The target was serine O-acetyltransferase from Enterocloster clostridioformis, or possibly one domain of it: MKFEKVFHKGREHFLKNHKIRSKIYSLFCRMFFHCDIPFKTDIDKSVYFCHDAFGVVINPNARIMGGGGVIQNGVLIGEIDDSHRAPIIKEGAFIGARAIILGPVVVGKNSKIGAGSVVLQDVPDGCTAVGNPARIIYK

The starting binder was a nanobody: EVQLVESGGGLVQTGGSLRLSCTASGSISSFLRMGWYRQVPGTQYELVAGIFNNGRIFYEDSVKGRFTISRDNAKNTLYLQMNSLKPEDTGMYYCAGMDGNTGRDSWGQGTQVTVSS

This is the structural model for those sequences.
């Protein structure tokens, strides 16, 4: 069973205020896919979750745009302090396995985040970020 | 390493159509995502259309409804049908395949598309 199908069906119920069904889908996602991705999170239907989102944790205030974006297993997208602002992942970005993206940062269109990287700054469109803390590799 | 070769570019009038092809030296099913990038000289590369190995397709907003991506796995070929072309579609078009483990792209050499007024 593909995570994307279940998540976006559960999100459809969430947006229609189907509270009981939404909770059932949320519990199913947590128990079967072992991820923590709230249905409140603005995630485009075209985003591809590798390994059915295993180990992925995403802050509800994050926004993940489409354009063929890819999120690998174990990715953490979260807030860094009391700002209440979470990352924006722009179209087509590739987020490598176990990457950590924190704070009010923008990950640019078609950018690549290396596996295991810790991203604490904006990543320009088309650029690669690698390391902990991540450094930008300009093209 | 899989090699990619684009063809089908050319000069076309506004409103015209072109069909780009990208032939691979090996299996295109090994890529997580195949797609078409375009670049106007002096600008960044823009992923305008792509297809994942499970068949899901996506388009950049400016080409939705005008461009159609498709693939033929038996022929190891990716296609881009471009209809209702506009001068702003002018650019070098590159076929690229994304490795699913690293996100690294294998790139073709590109084919020029020029849309005249």
């Amino acid at each position: 069973m593909k995570f994307e199908k279940v998540f976006h069906k559960g999100r459809e119920h969430f947006l229609k205020n189907h509270k009981i069904r939404s909770k059932i889908y949320s519990l199913f996602c947590r128990m079967f896919f072992h991820c923590d991705i709230p249905f409140k999170t603005d995630i485009d239907k075209s985003v591809y979750f590798c390994h059915d989102a295993f180990g992925v944790v995403i802050n509800p205030n994050a926004r993940i745009m489409g354009g063929g974006g890819v999120i690998q297993n174990g990715v953490l997208i979260g807030e860094i302090d009391d700002s209440h602002r979470a990352p924006i992942i722009k179209e087509g970005a590739f987020i490598g396995a176990r990457a950590i993206i924190l704070g009010p940062v923008v990950v640019g269109k078609n950018s690549k985040i290396g596996a295991g990287s810790v991203v604490l700054q904006d990543v320009p469109d088309g650029c690669t970020a690698v390391g902990n803390p991540a450094r930008i590799i300009y093209k | 390493e899989v090699q990619l070769v684009e063809s089908g570019g050319g000069l076309v009038q506004t409103g015209g159509s072109l069909r780009l092809s990208c032939t691979a030296s090996g299996s295109i099913s090994s890529f997580l995502r195949m797609g078409w990038y375009r670049q106007v000289p002096g600008t960044q590369y823009e992923l305008v259309a792509g297809i994942f190995n499970n068949g899901r397709i996506f388009y950049e907003d400016s080409v939705k409804g005008r461009f159609t991506i498709s693939r033929d796995n038996a022929k190891n070929t990716l296609y881009l049908q471009m209809n209702s072309l506009k001068p702003e579609d002018t650019g070098m078009y590159y076929c690229a395949g994304m490795d699913g483990n690293t996100g690294r792209d294998s790139w073709g050499q590109g084919t020029q598309v020029t849309v005249s007024s």

The site consisted mostly of target loops. Target Tyr48 and Val70 lay against binder Leu32 in CDR1 and Phe52 in CDR2, while target Gly67 and Gly68 were covered by binder Phe58. Binder Arg33 hydrogen-bonded to the Gly68 backbone, and binder Arg56 formed a salt bridge with target Glu4. CDR3 reached target Gln72, Phe94 and Lys112.

Residues are numbered sequentially along each chain, without an antibody scheme. Every structure and binding effect described here was computed, not measured. Each variant was compared with the baseline, the best design up to that point.

With N53S in CDR2, the predicted association seemed to hold. Asn53 had only grazed target Tyr48, whereas serine hydrogen-bonded to it. The pose shifted, however, and binder Leu32 left Tyr48 and met target Phe94. Gains and losses may have cancelled, and the substitution was not kept.

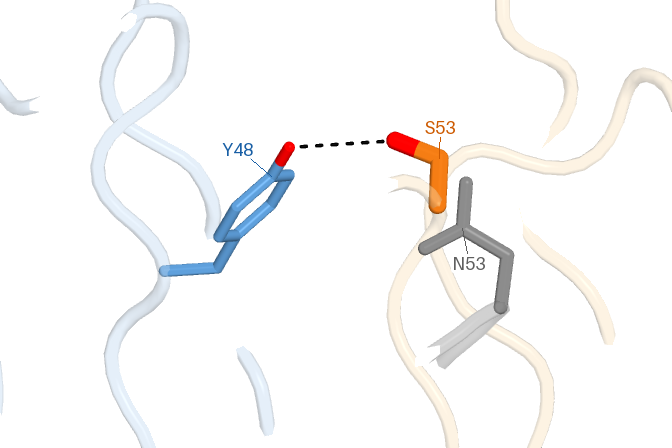
N53S beside target Tyr48, with the old side chain in gray, the new one in orange and the target in blue. The close-ups each come from a single predicted structure, whose polar contacts are dashed; some don't hold up in repeat predictions, and the text doesn't count them.

Introducing F52V into CDR2 sharply lowered the predicted affinity. The phenyl ring had spanned target Tyr48, Gly68 and Val70, and with valine the binder could not be placed reliably. A short, branched side chain probably could not cover the same surface.

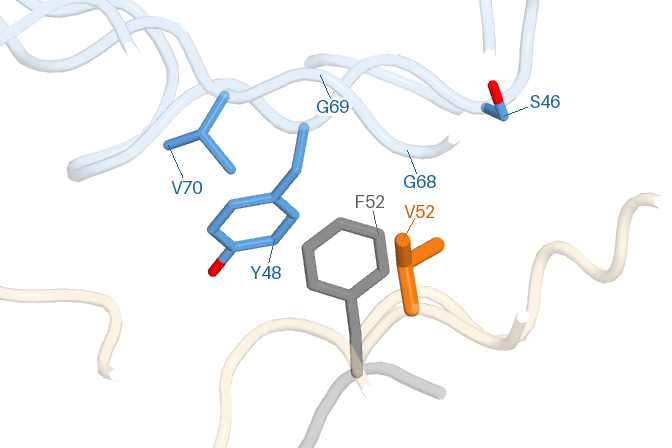
F52V among target Ser46, Tyr48, Gly68, Gly69 and Val70.

R33S in CDR1 was likely a large setback for predicted binding. Arg33 had hydrogen-bonded to the backbone of target Gly68 despite lying near the like charge of target Lys112. Serine gave no dependable model of the complex, suggesting that arginine's reach to the backbone outweighed any repulsion.

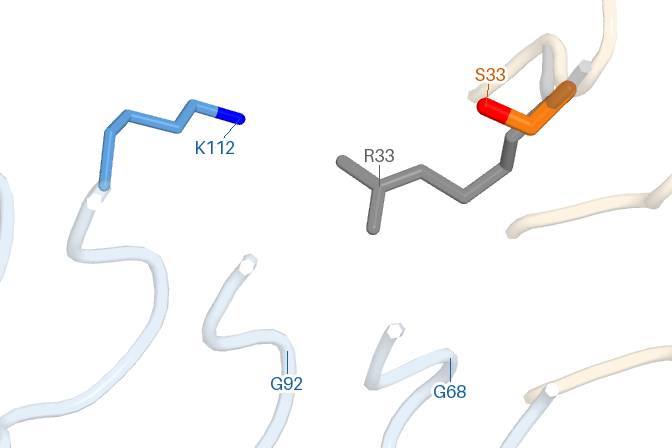
R33S laid onto the earlier pose, with target Gly68, Gly92 and Lys112.

The computed effect of T102P in CDR3 on binding was neutral. Threonine had only brushed target Phe94, while proline rested against target Lys112, Gly114 and Thr128. Meanwhile binder Leu32 exchanged target Tyr48 and Val70 for Gln72 and Phe94. The packing was apparently redistributed without net benefit, and the baseline stood.

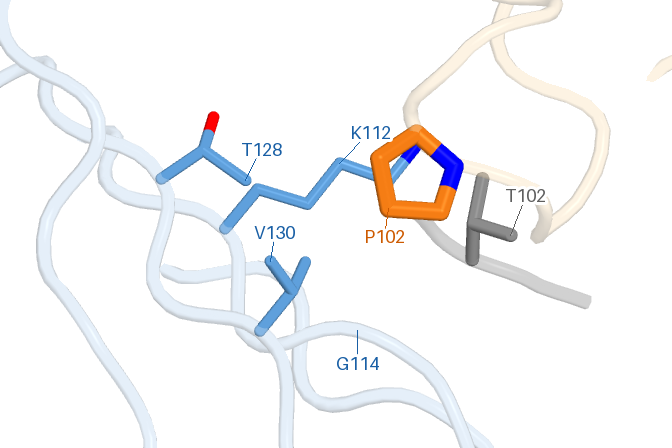
T102P with target Lys112, Gly114, Thr128 and Val130, the old binder laid onto the new pose.

What D105P in CDR3 did to modelled binding was reduce it severely. Asp105 had formed a salt bridge with target Lys112, and the variant had no convincing placement. Proline lacks the charge and also constrains the backbone, so both changes may have contributed.

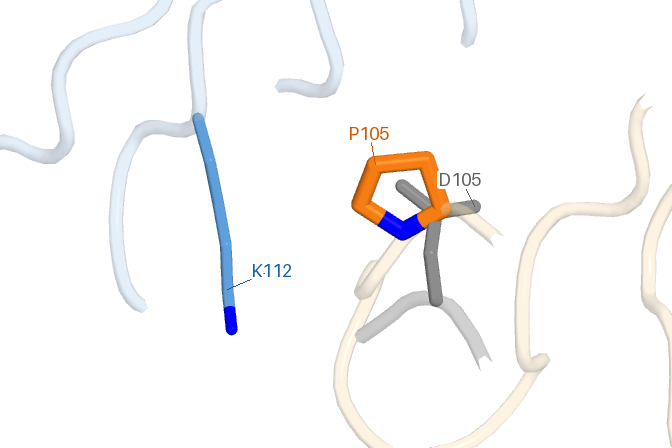
D105P beside target Lys112.

With T102N in CDR3, the predicted association seemed to improve, and this variant became the baseline. Asparagine, like threonine before it, made only marginal contact with target Phe94, so the contacts did not explain the gain.

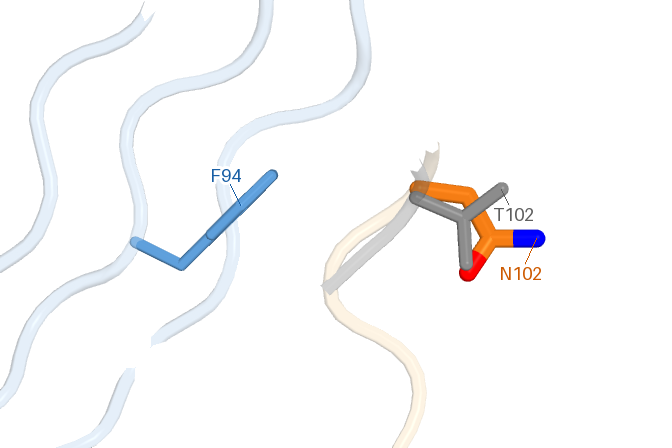
T102N beside target Phe94.

Introducing F58I into CDR2 of this new baseline lowered its expected affinity. Phenylalanine had lain over target Gly67 and Gly68, but isoleucine met target Ser46 instead, and binder Phe52 also lost contact with Gly68. Glycines leave the backbone accessible to a flat ring, a fit that a branched side chain probably could not reproduce.

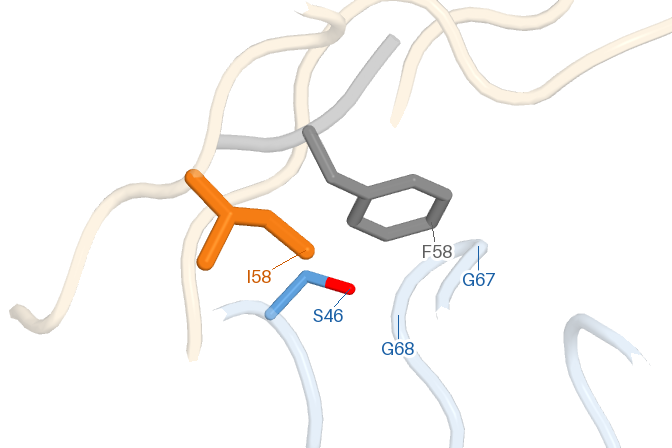
F58I with target Ser46, Gly67 and Gly68.

R56Y in CDR2 was predicted to be a setback. In the baseline, Arg56 paired with target Glu4 and hydrogen-bonded to the backbone of target Lys45 and Val47. Tyrosine merely leaned on target Ser46, apparently a poor exchange for a charged group able to donate several hydrogen bonds.

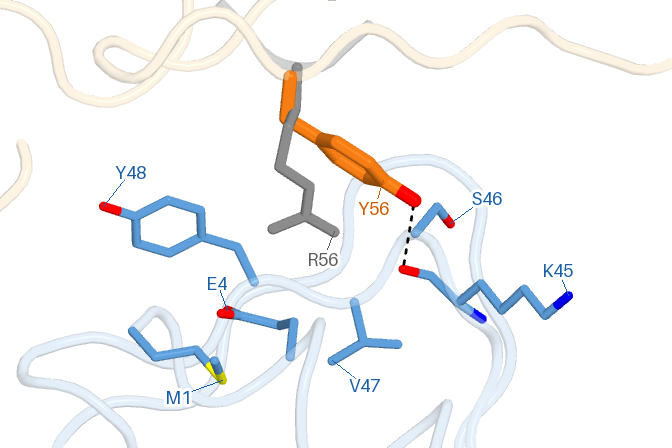
R56Y with target Glu4, Lys45, Ser46, Val47 and Tyr48.

The effect of N102S in CDR3 on computed binding was strongly negative. A glancing contact with target Phe94 gave way to one with target Lys112, and the pose shifted. Binder Phe52 lost target Gly68 and Val70, while new hydrogen bonds formed to target Lys2, Gly67 and Lys109. The cost may have lain in that lost packing, though why serine moved the binder was unclear.

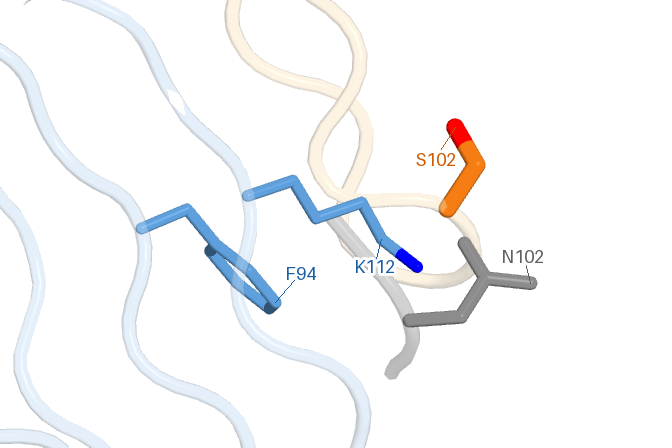
N102S with target Phe94 and Lys112.

Relative to the baseline, L32F in CDR1 greatly reduced predicted binding. Leucine had fitted against target Tyr48 and Val70, and with phenylalanine no trustworthy pose emerged. Both side chains are hydrophobic, so the ring's size or shape was the likelier difficulty.

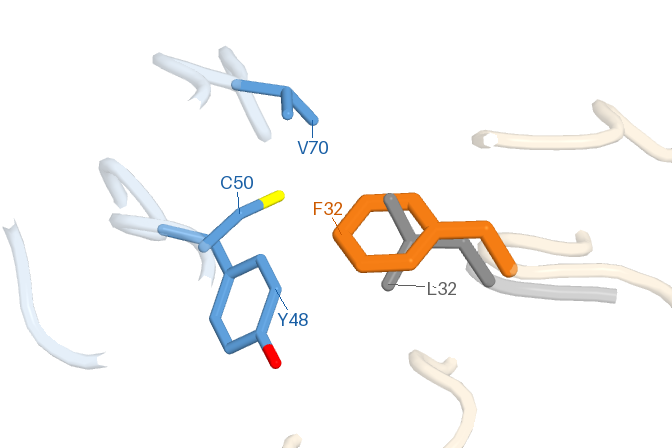
L32F with target Tyr48, Cys50 and Val70.

With F58V in CDR2, the modelled association seemed to deteriorate. Like isoleucine, valine gave up target Gly67 and Gly68 for target Ser46, which binder Arg56 now also touched. Hydrophobic character alone again appeared insufficient to replace the ring.

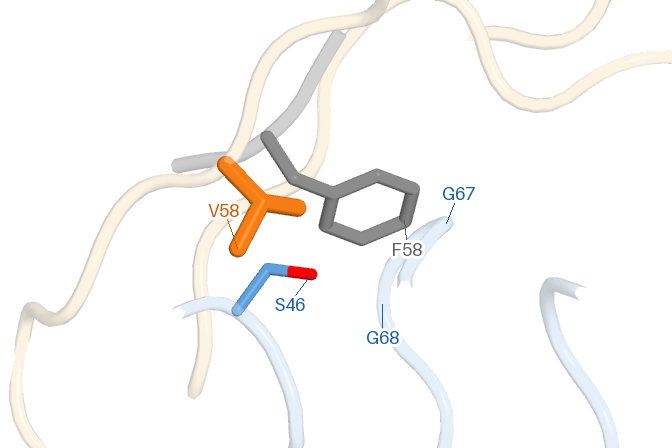
F58V with target Ser46, Gly67 and Gly68.

Introducing R33Y into CDR1 lowered the predicted affinity steeply. In this baseline Arg33 hydrogen-bonded to the backbones of both target Gly68 and Gly92, and tyrosine left the binder's position uncertain. Since a small and a large hydroxyl-bearing residue both fared badly, the site probably favored arginine's flexible reach and multiple donors.

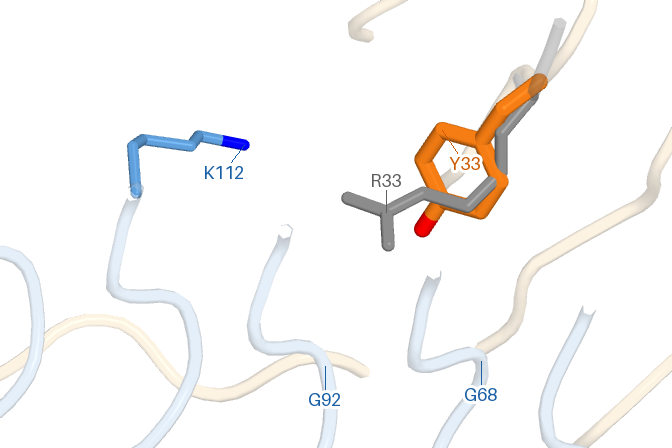
R33Y laid onto the earlier pose, with target Gly68, Gly92 and Lys112.

N54L in CDR2 was likely a setback for computed binding. Asparagine had just skimmed target Tyr48, and leucine made similarly faint contact with Tyr48 and target Lys2. The contacts offered little explanation, although a hydrophobic side chain with so little to bury against would have had little to gain.

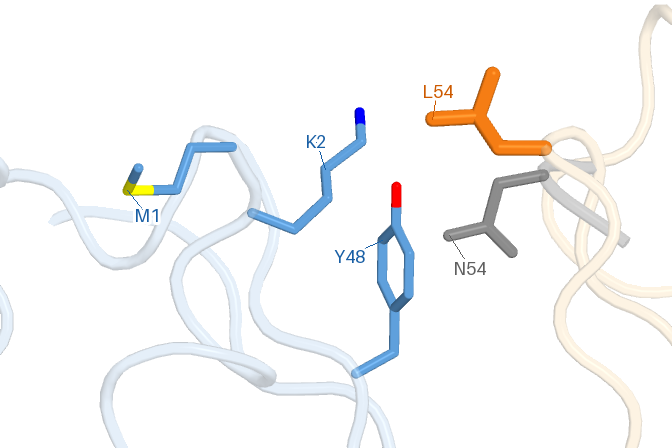
N54L with target Met1, Lys2 and Tyr48.

The predicted effect of D105V in CDR3 on binding was negative. Valine made no lasting contact with the target, so the salt bridge to target Lys112 disappeared, as did the backbone hydrogen bond from binder Gly103 to that lysine. The aspartate may therefore have held Lys112 in position for a second interaction.

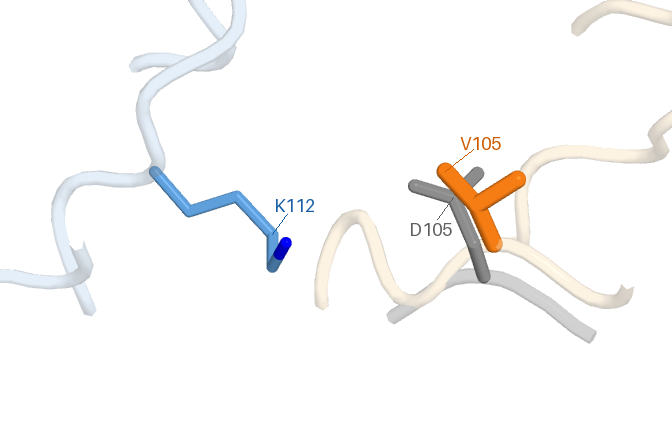
D105V beside target Lys112.

What F58P in CDR2 did to expected binding was reduce it drastically. Proline, too, touched target Ser46 instead of the two glycines, and added packing elsewhere, including binder Leu47 against target Gly67, did not compensate. The heavier penalty than with isoleucine or valine might have reflected proline's restricted backbone and missing amide hydrogen.

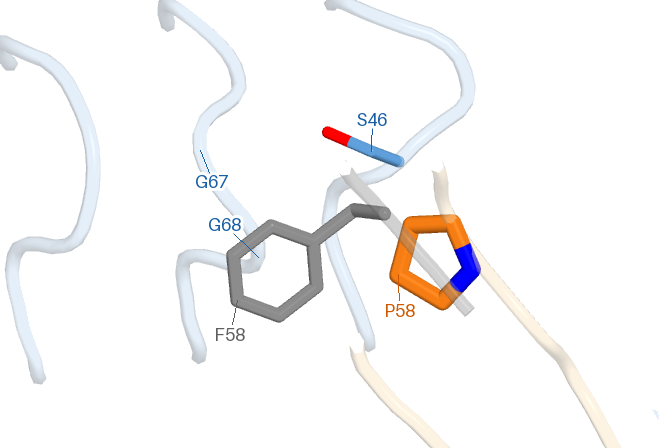
F58P with target Ser46, Gly67 and Gly68.

With L32I in CDR1, the computed association seemed to hold. Isoleucine kept contact with target Tyr48 but lost target Val70, as did binder Phe52. The position apparently tolerated an aliphatic isomer far better than a ring, but leucine stayed in the baseline.

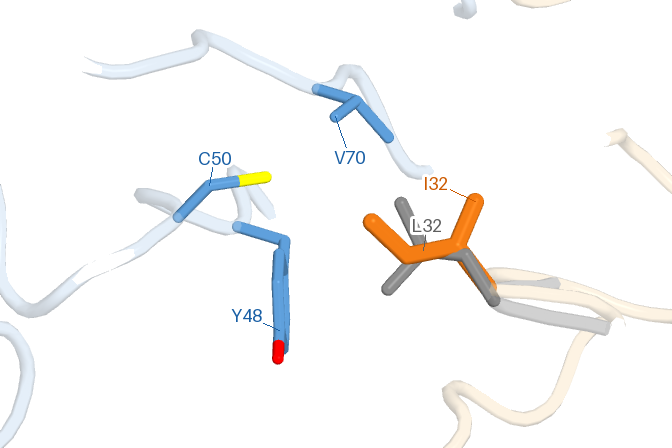
L32I with target Tyr48, Cys50 and Val70.

Introducing G100S into CDR3 lowered the modelled affinity. The glycine backbone had hydrogen-bonded to target Gln72, which serine scarcely reached. Target Val70 also passed from binder Phe52 to binder Met98. Glycine permits backbone angles that other residues disfavor, and the hydrogen bond may have depended on that freedom.

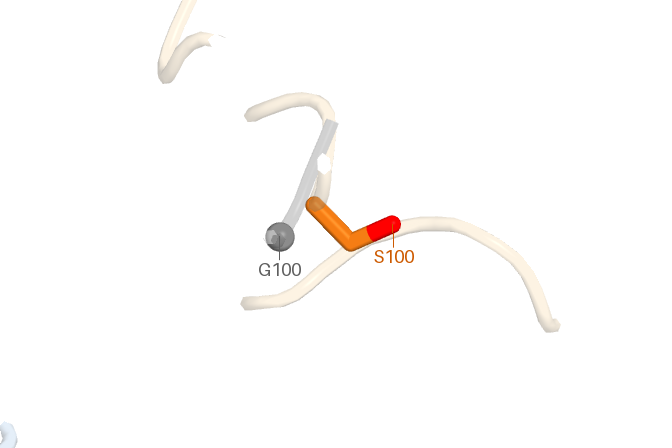
G100S, with no target residue near enough to be drawn.

I57T in CDR2 was predicted to be an improvement, and it was carried forward. Neither side chain made steady contact with the target. Elsewhere, binder framework residue Leu47 gained packing against target Gly67, and binder Met98 replaced Phe52 against target Val70, while binder Arg56 lost its hydrogen bond to the target Lys45 backbone. The benefit was presumably indirect, but the same packing gains had accompanied F58P, so they could not alone account for it.

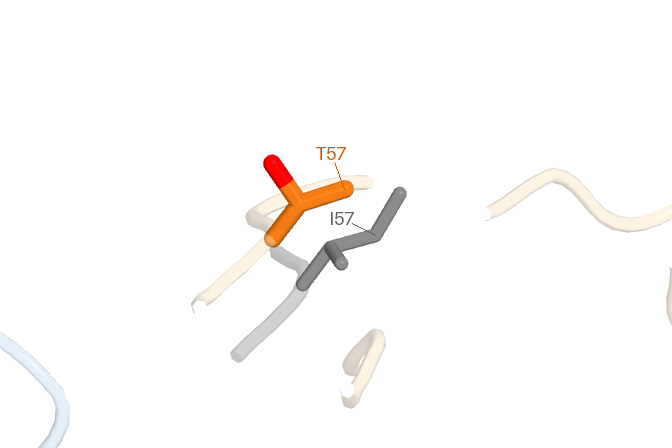
I57T, with no target residue near enough to be drawn.

The best design combined T102N and I57T. It was predicted to bind far better than the starting nanobody, and its interface was modelled with confidence.

Its sequence was: EVQLVESGGGLVQTGGSLRLSCTASGSISSFLRMGWYRQVPGTQYELVAGIFNNGRTFYEDSVKGRFTISRDNAKNTLYLQMNSLKPEDTGMYYCAGMDGNNGRDSWGQGTQVTVSS

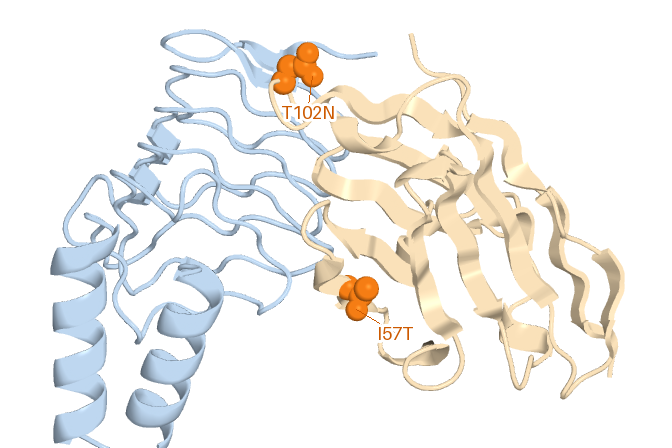
The final complex, with the target in pale blue, the binder in pale orange and the I57T and T102N side chains as orange spheres.

The predictions favored a binder that covered this target's loops with aromatic rings and reached their backbone with hydrogen bonds. Binder Phe52 belonged against target Tyr48 and Gly68, and binder Phe58 over target Gly67 and Gly68. Binder position 32 suited leucine or isoleucine beside Tyr48. The polar anchors were binder Arg33 at the target Gly68 and Gly92 backbones, Arg56 at target Glu4, Asp105 at target Lys112, and the Gly100 backbone at target Gln72. Binder Leu47, Met98 and Gly103 also made contacts but were never varied. Asparagine at binder position 102 and threonine at 57 were favored although they had little or no contact with the target.

The predictions disfavored replacing either binder phenylalanine with a smaller aliphatic residue, or any of the three charged anchors with a neutral one. They also argued against phenylalanine at 32, leucine at 54, serine at 100 or 102, and proline at 58 or 105.